# Designing a nanobody against a DUF2442 domain

The nanobody covers a face of β-strands, along with neighboring loops, on a bacterial DUF2442 domain-containing protein. Aromatic and aliphatic side chains lie exposed on this surface, alongside glutamates and asparagines. All structures and binding effects described here are computed, not measured.

Target sequence: MKYPRINYIEILENYKIFVIFNNGQIKIYSVSNLLNEKPFTAFRDKNLFLNAKKEQNGYGIIWNDEIDISEYEIWKNGKNIINLKNL

Starting nanobody: QVQLVETGGGLVQAGGSLRLSCAASGNISSAKLMGWFRQAPGKQRELVAAIMRSGRLVYADSVKGRFTISRDNTKGSVYLQMNSLKPEDTAVYYCAALDIDESVGPTMYWGRGTQVTVSS

Predicted structure:
Amino acid sequence: MKYPRINYIEILENYKIFVIFNNGQIKIYSVSNLLNEKPFTAFRDKNLFLNAKKEQNGYGIIWNDEIDISEYEIWKNGKNIINLKNL
Amino acid sequence: QVQLVETGGGLVQAGGSLRLSCAASGNISSAKLMGWFRQAPGKQRELVAAIMRSGRLVYADSVKGRFTISRDNTKGSVYLQMNSLKPEDTAVYYCAALDIDESVGPTMYWGRGTQVTVSS
Repeated sequence: MKYPRINYIEILENYKIFVIFNNGQIKIYSVSNLLNEKPFTAFRDKNLFLNAKKEQNGYGIIWNDEIDISEYEIWKNGKNIINLKNL
Repeated sequence: QVQLVETGGGLVQAGGSLRLSCAASGNISSAKLMGWFRQAPGKQRELVAAIMRSGRLVYADSVKGRFTISRDNTKGSVYLQMNSLKPEDTAVYYCAALDIDESVGPTMYWGRGTQVTVSS
């Protein structure tokens, strides 16, 4: 299954991530529900969470060698900001 | 209340250029994103270009190198310079602003749109 790559990311308040995909979709993804699961328990250090980087080809978000989140996870479970289909 | 008004659309030959302008009423200086979407007949609305509050620029792959988004920091006006236009760029172009309020969440404001038609 083909799904879009990430074009842009930005960290928001309250463990949320603003994401723009290559197809123009915009989503907000929350890691709040992951904070009790390894390896994401490390995000209780907010400085680590704030250092998120988009993987150079858009395949995910990387914090370090042990912690990343795939573009598929964000696409599947992120909340749409706009419903482009109904516009 | 925020209102967005687009100007600058029209008919142009392939290879030509147009400059779109978006005037905003109301305070949108804190908007997370301002930019341009477009919608061709029978297609979903798609992002063309955006300026983030941080000043970072985002472009759709299909327009990179041909379109340039810019902002007047004092007025909050947003512009889209469209060069090397192709028939595939034909669409209604909408100015958009995204505001994210911590208590009410995200709100997207849309202009009414301006038609851009590129003839071959």

Numbering runs sequentially along each chain, without an antibody scheme. At the start, the binder's CDR2 covers target Y8 and I20, CDR3 reaches target F18 and I81, and CDR1 residue K32 forms a salt bridge with target E10. The framework also takes part, notably around target I82. Each step mutates the current lead, the best design so far.

## 1. M52L

M52L is predicted to be deleterious. The CDR2 methionine lies against target Y8, F18 and I20, whereas leucine keeps only Y8, and the binder shifts. A flexible, unbranched chain probably spans this patch more easily.

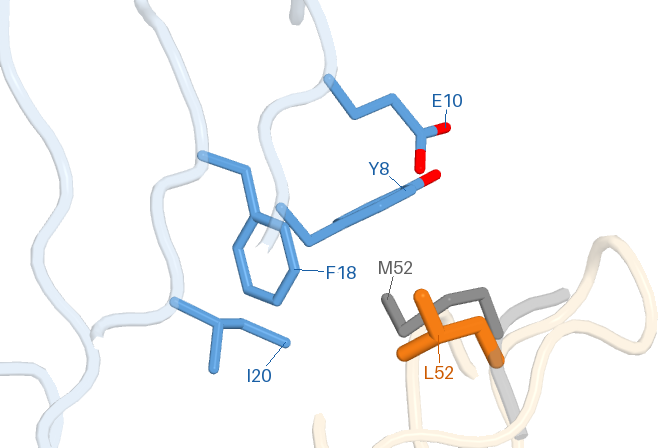
M52L is shown with the old side chain in gray, the new one in orange, and target Y8, E10, F18 and I20 in blue. In every panel, a dashed line is a polar contact in that particular model; the description keeps to bonds found in a majority of the models.

## 2. M52Q

With M52Q, computed binding goes down sharply. No reliable binding arrangement emerges, so the new contacts are unknown. Glutamine resembles methionine in length, which suggests that its polar amide suits this hydrophobic patch poorly.

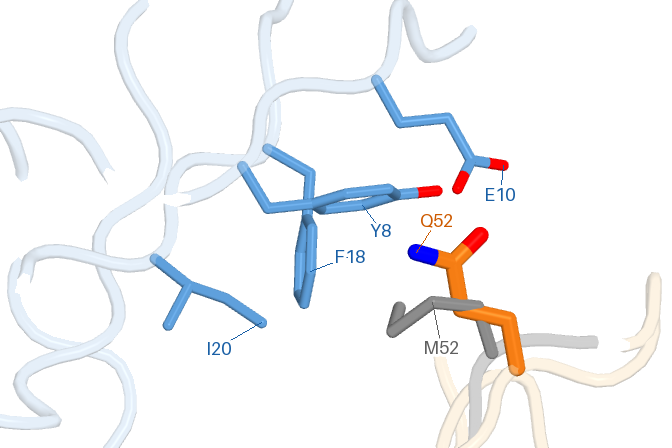
M52Q is overlaid on the earlier pose, beside target Y8, E10, F18 and I20.

## 3. K32Y/I100V

The calculation disfavors K32Y/I100V. Tyrosine reaches target L12 but gives up lysine's salt bridge to E10 and its contact with F18. In CDR3, the shorter valine also loses target F18. Either mutation could account for the decline.

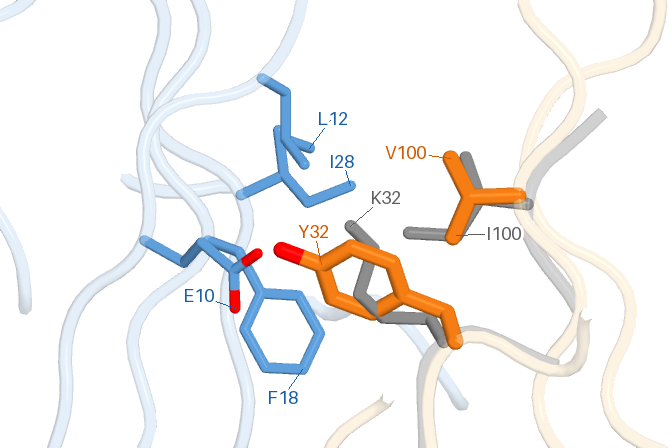
K32Y/I100V appears with target E10, L12, F18 and I28.

## 4. V58G/L98I

V58G/L98I is predicted to be strongly deleterious. In the current lead, binder V58 rests on target Y8 and I20, and binder L98 on target F18 and I81. The variant cannot be placed reliably, and this step alone cannot separate the mutations.

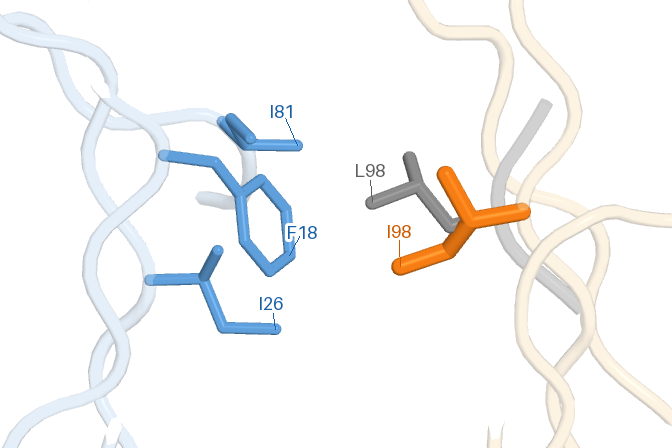
L98I is overlaid on the earlier pose, near target F18, I26 and I81.

## 5. L33E/E102N

Computed binding goes down with L33E/E102N. Binder L33 only grazes target F18, I20 and I26, and glutamate here puts a negative charge near target E10. The binder shifts and its K32 salt bridge disappears. This likely repulsion may outweigh any relief from removing binder E102's charge near target E13.

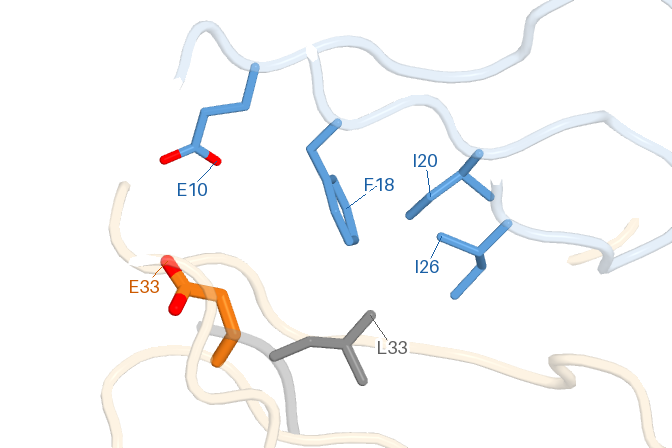
L33E is drawn with target E10, F18, I20 and I26.

## 6. L98I

L98I alone is predicted to be beneficial and enters the current lead. Isoleucine keeps target I81 but leaves F18. The binder repositions, bringing framework F37 onto target I26 and giving framework R45 a backbone hydrogen bond with target Q25. These gains plausibly outweigh the lost contacts, including those to target L87. The result also points to V58G as the liability in step 4.

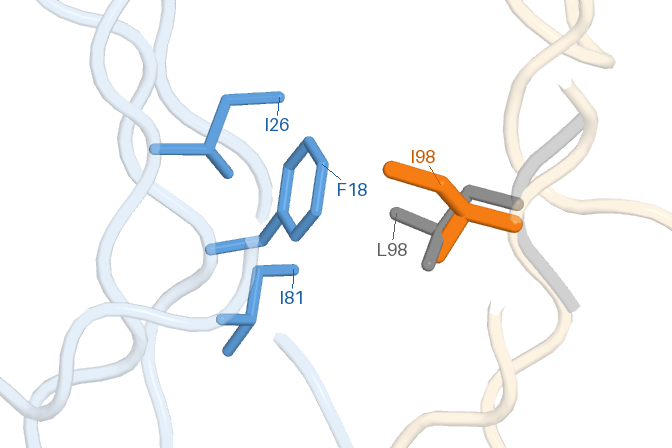
L98I is shown beside target F18, I26 and I81.

## 7. L33R

L33R is predicted to be roughly neutral and is not kept. Leucine, now against target F18, gives way to an arginine that pairs with target E10. Binder K32 loses its own salt bridge to that glutamate, so one interaction seems simply to replace another.

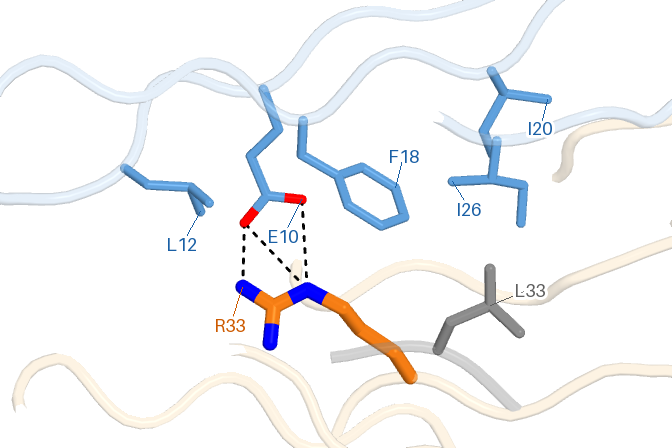
L33R appears with target E10, L12, F18, I20 and I26.

## 8. L33R/I98G/I100H

L33R/I98G/I100H is heavily disfavored by the calculation. Arginine again takes target E10 from binder K32. Glycine abandons target I81, while histidine keeps target L12 but loses F18. Since L33R alone is about neutral, weaker hydrophobic packing by CDR3 is the likelier cause.

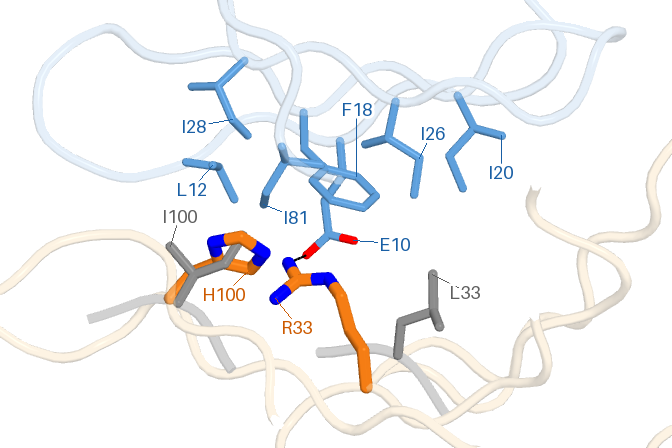
L33R and I100H are drawn with target E10, L12, F18, I20, I26, I28 and I81.

## 9. L33Y

Computed binding falls steeply with L33Y. Leucine contacts target F18, but the tyrosine variant yields no dependable model of the complex. Its rigid ring may be too bulky for this site.

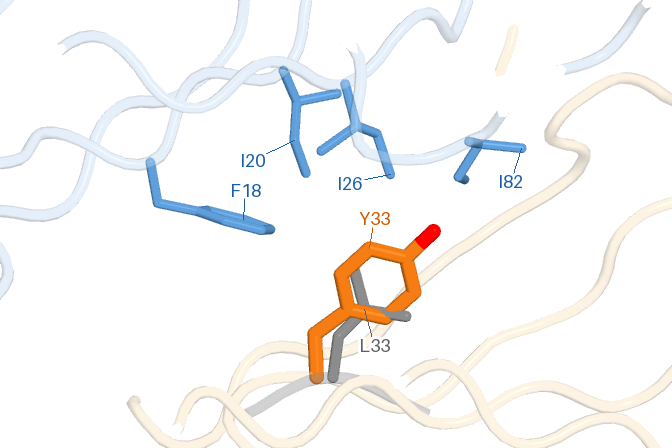
L33Y is shown near target F18, I20, I26 and I82.

## 10. L33N/V58A/P106R

The calculation strongly disfavors L33N/V58A/P106R. All the replaced residues make nonpolar contacts: leucine with target F18, valine with target Y8 and I20, and the CDR3 proline with target I28, I81 and L84. Losing this packing is a plausible cause, though the variant's placement is too uncertain to tell.

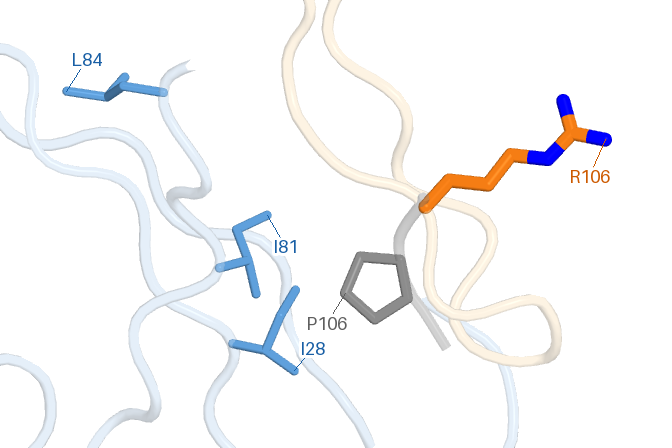
P106R appears beside target I28, I81 and L84.

## 11. V58Q/M108S

V58Q/M108S is predicted to be deleterious. Glutamine preserves valine's contacts with target Y8 and I20, while serine in CDR3 loses methionine's backbone hydrogen bond with target N86. The cost could come from that bond or from placing an amide against a nonpolar surface.

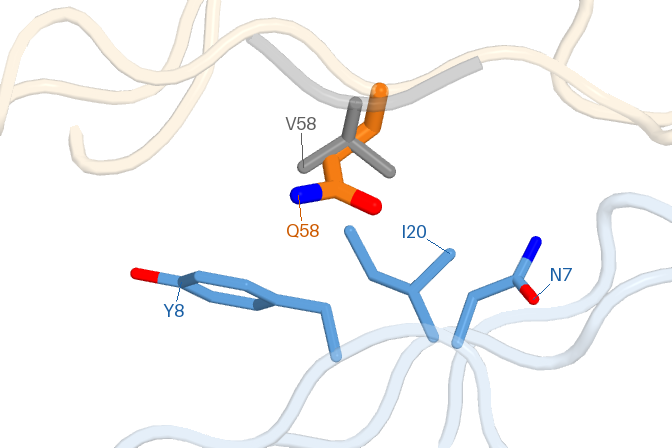
V58Q is drawn with target N7, Y8 and I20.

## 12. S54I/I100Y/T107Q

With S54I/I100Y/T107Q, computed binding goes far down. Binder S54 and T107 merely brush target Y8 and N86, respectively, whereas binder I100 sits against target L12 and F18. Tyrosine might crowd that site, but there is no trustworthy structure of the variant to check.

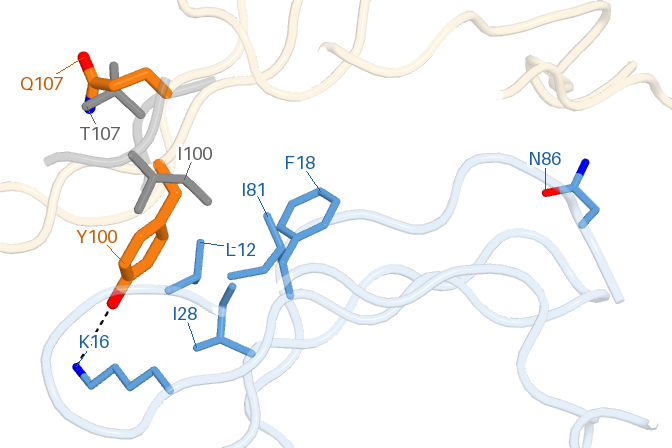
I100Y and T107Q are shown with target L12, K16, F18, I28, I81 and N86.

## 13. V58F/P106R

V58F/P106R is predicted to be highly deleterious. Compact residues facing target Y8 and I20 on one side, and I28, I81 and L84 on the other, become much larger, and the complex has no well-defined arrangement. P106R also appears in step 10, making it a suspect without isolating its effect.

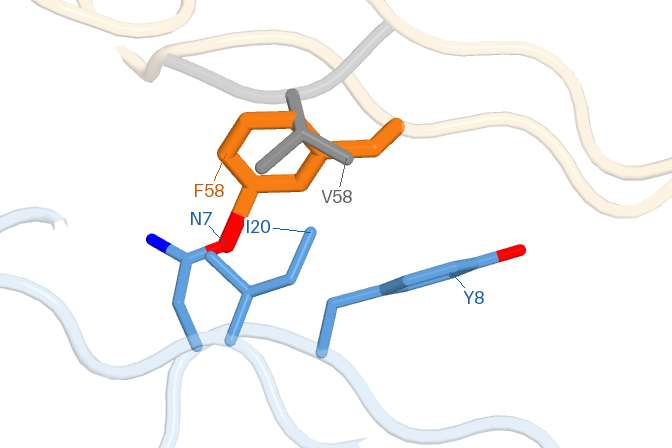
V58F appears near target N7, Y8 and I20.

## 14. K32R/M34I/S54N

Computed binding goes up with K32R/M34I/S54N, and all three mutations are carried forward. Arginine preserves the salt bridge to target E10 and also reaches L12. In CDR2, asparagine turns a glancing contact with target Y8 into a hydrogen bond. Either gain could help. Binder position 34 makes no persistent target contact before or after, so any contribution is probably indirect.

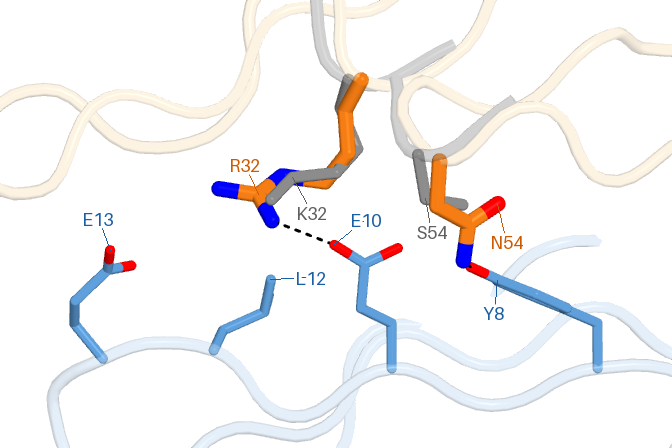
K32R and S54N are drawn with target Y8, E10, L12 and E13.

## 15. I98L/M108S

I98L/M108S is favored by the calculation and becomes the current lead. The restored leucine trades packing against target I81 for faint contact with I26 and I82. Serine drops methionine's now marginal contacts with target I81, K85 and N86.

These local changes do not explain the improvement, but gains elsewhere might: binder R32 reaches target F18, and framework Q44 and R45 engage target N83. Comparison with steps 6 and 11 suggests that a mutation's effect depends on its context.

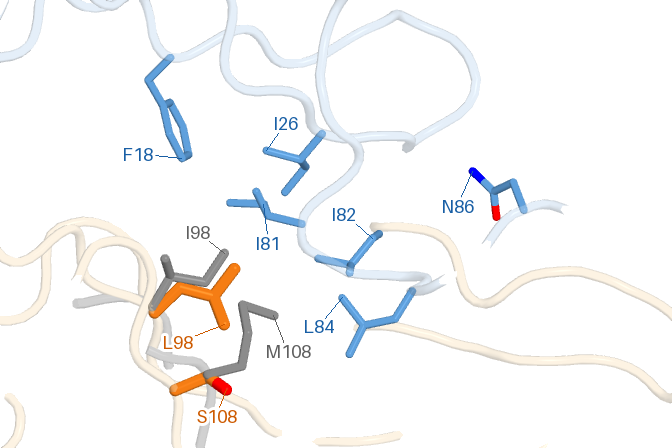
I98L/M108S is shown with target F18, I26, I81, I82, L84 and N86.

## 16. R32N/L98D/I100L

R32N/L98D/I100L lowers computed binding greatly. Asparagine cannot maintain the salt bridge to target E10 and also loses L12 and F18. Aspartate brings a charge near hydrophobic target I81, and the new leucine holds target F18 but releases L12 and I28. Each could contribute.

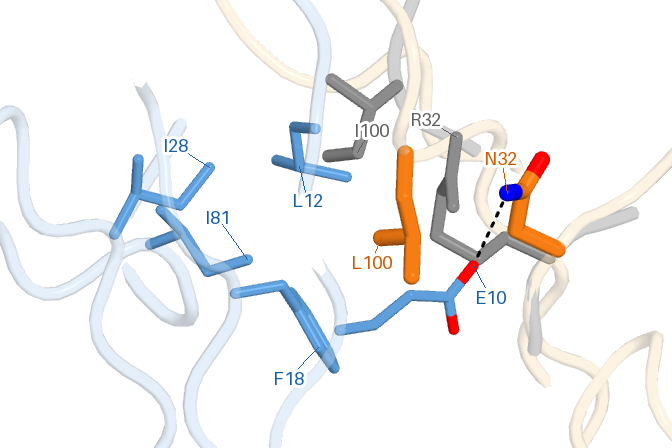
I100L and R32N appear with target E10, L12, F18, I28 and I81.

## 17. R32K/R53W/N54H

R32K/R53W/N54H is strongly disfavored by the calculation. Tryptophan adds a hydrogen bond and packing with target E10, and histidine keeps the bond to target Y8 while resting against it. Lysine retains the salt bridge but loses target L12 and F18, and contacts with target N83 and I28 vanish elsewhere. These losses, perhaps along with the removal of binder R53's positive charge, appear to outweigh the additions.

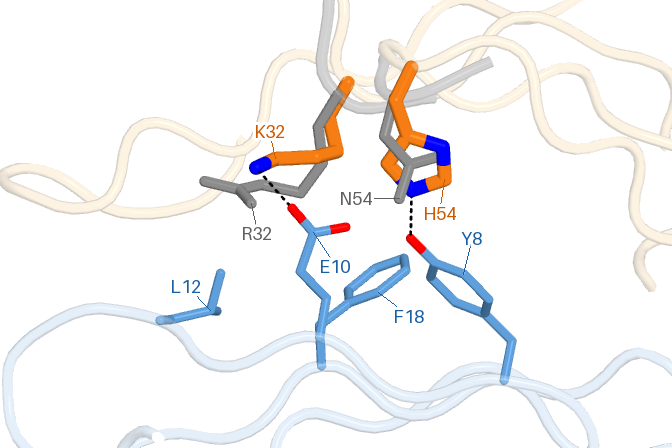
R32K and N54H are drawn with target Y8, E10, L12 and F18.

## What this target wants from a binder

The best design comes from step 15 and carries K32R/M34I/S54N/M108S, with position 98 back to leucine. Its predicted binding is far better than the starting design's, and its interface is modelled with confidence.

Final nanobody: QVQLVETGGGLVQAGGSLRLSCAASGNISSARLIGWFRQAPGKQRELVAAIMRNGRLVYADSVKGRFTISRDNTKGSVYLQMNSLKPEDTAVYYCAALDIDESVGPTSYWGRGTQVTVSS

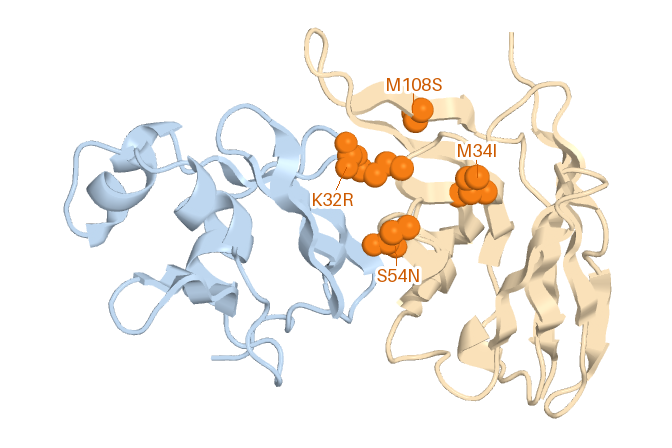
The final complex shows the target in pale blue and the binder in pale orange, with side chains that differ from the start as orange spheres.

The predictions favor hydrophobic side chains of moderate size over the strands: binder M52 and V58 on target Y8 and I20, and binder I100 on target L12, F18 and I28. Binder P106 extends this coverage to target I81. Position 98 suits leucine or isoleucine, depending on context.

The favored polar contacts, which arrive together, are a long, positive side chain at binder position 32 and a hydrogen-bonding one at 54. Arginine pairs with target E10 while covering L12 and F18, and asparagine bonds to target Y8.

The unmutated framework also carries much of the modelled interface. Its F37, L47 and W110 supply nonpolar packing around target I20, I26 and I82, while its R45, L47 and D61 form backbone hydrogen bonds along target N22 to Q25.

The calculations disfavor leucine or glutamine at binder position 52 and tyrosine at 33. With less certainty, because the mutations come in groups, they also argue against losing the charge at 32, acids at 33 or 98, glycine at 58 or 98, rings at 58 or 100, and arginine at 106.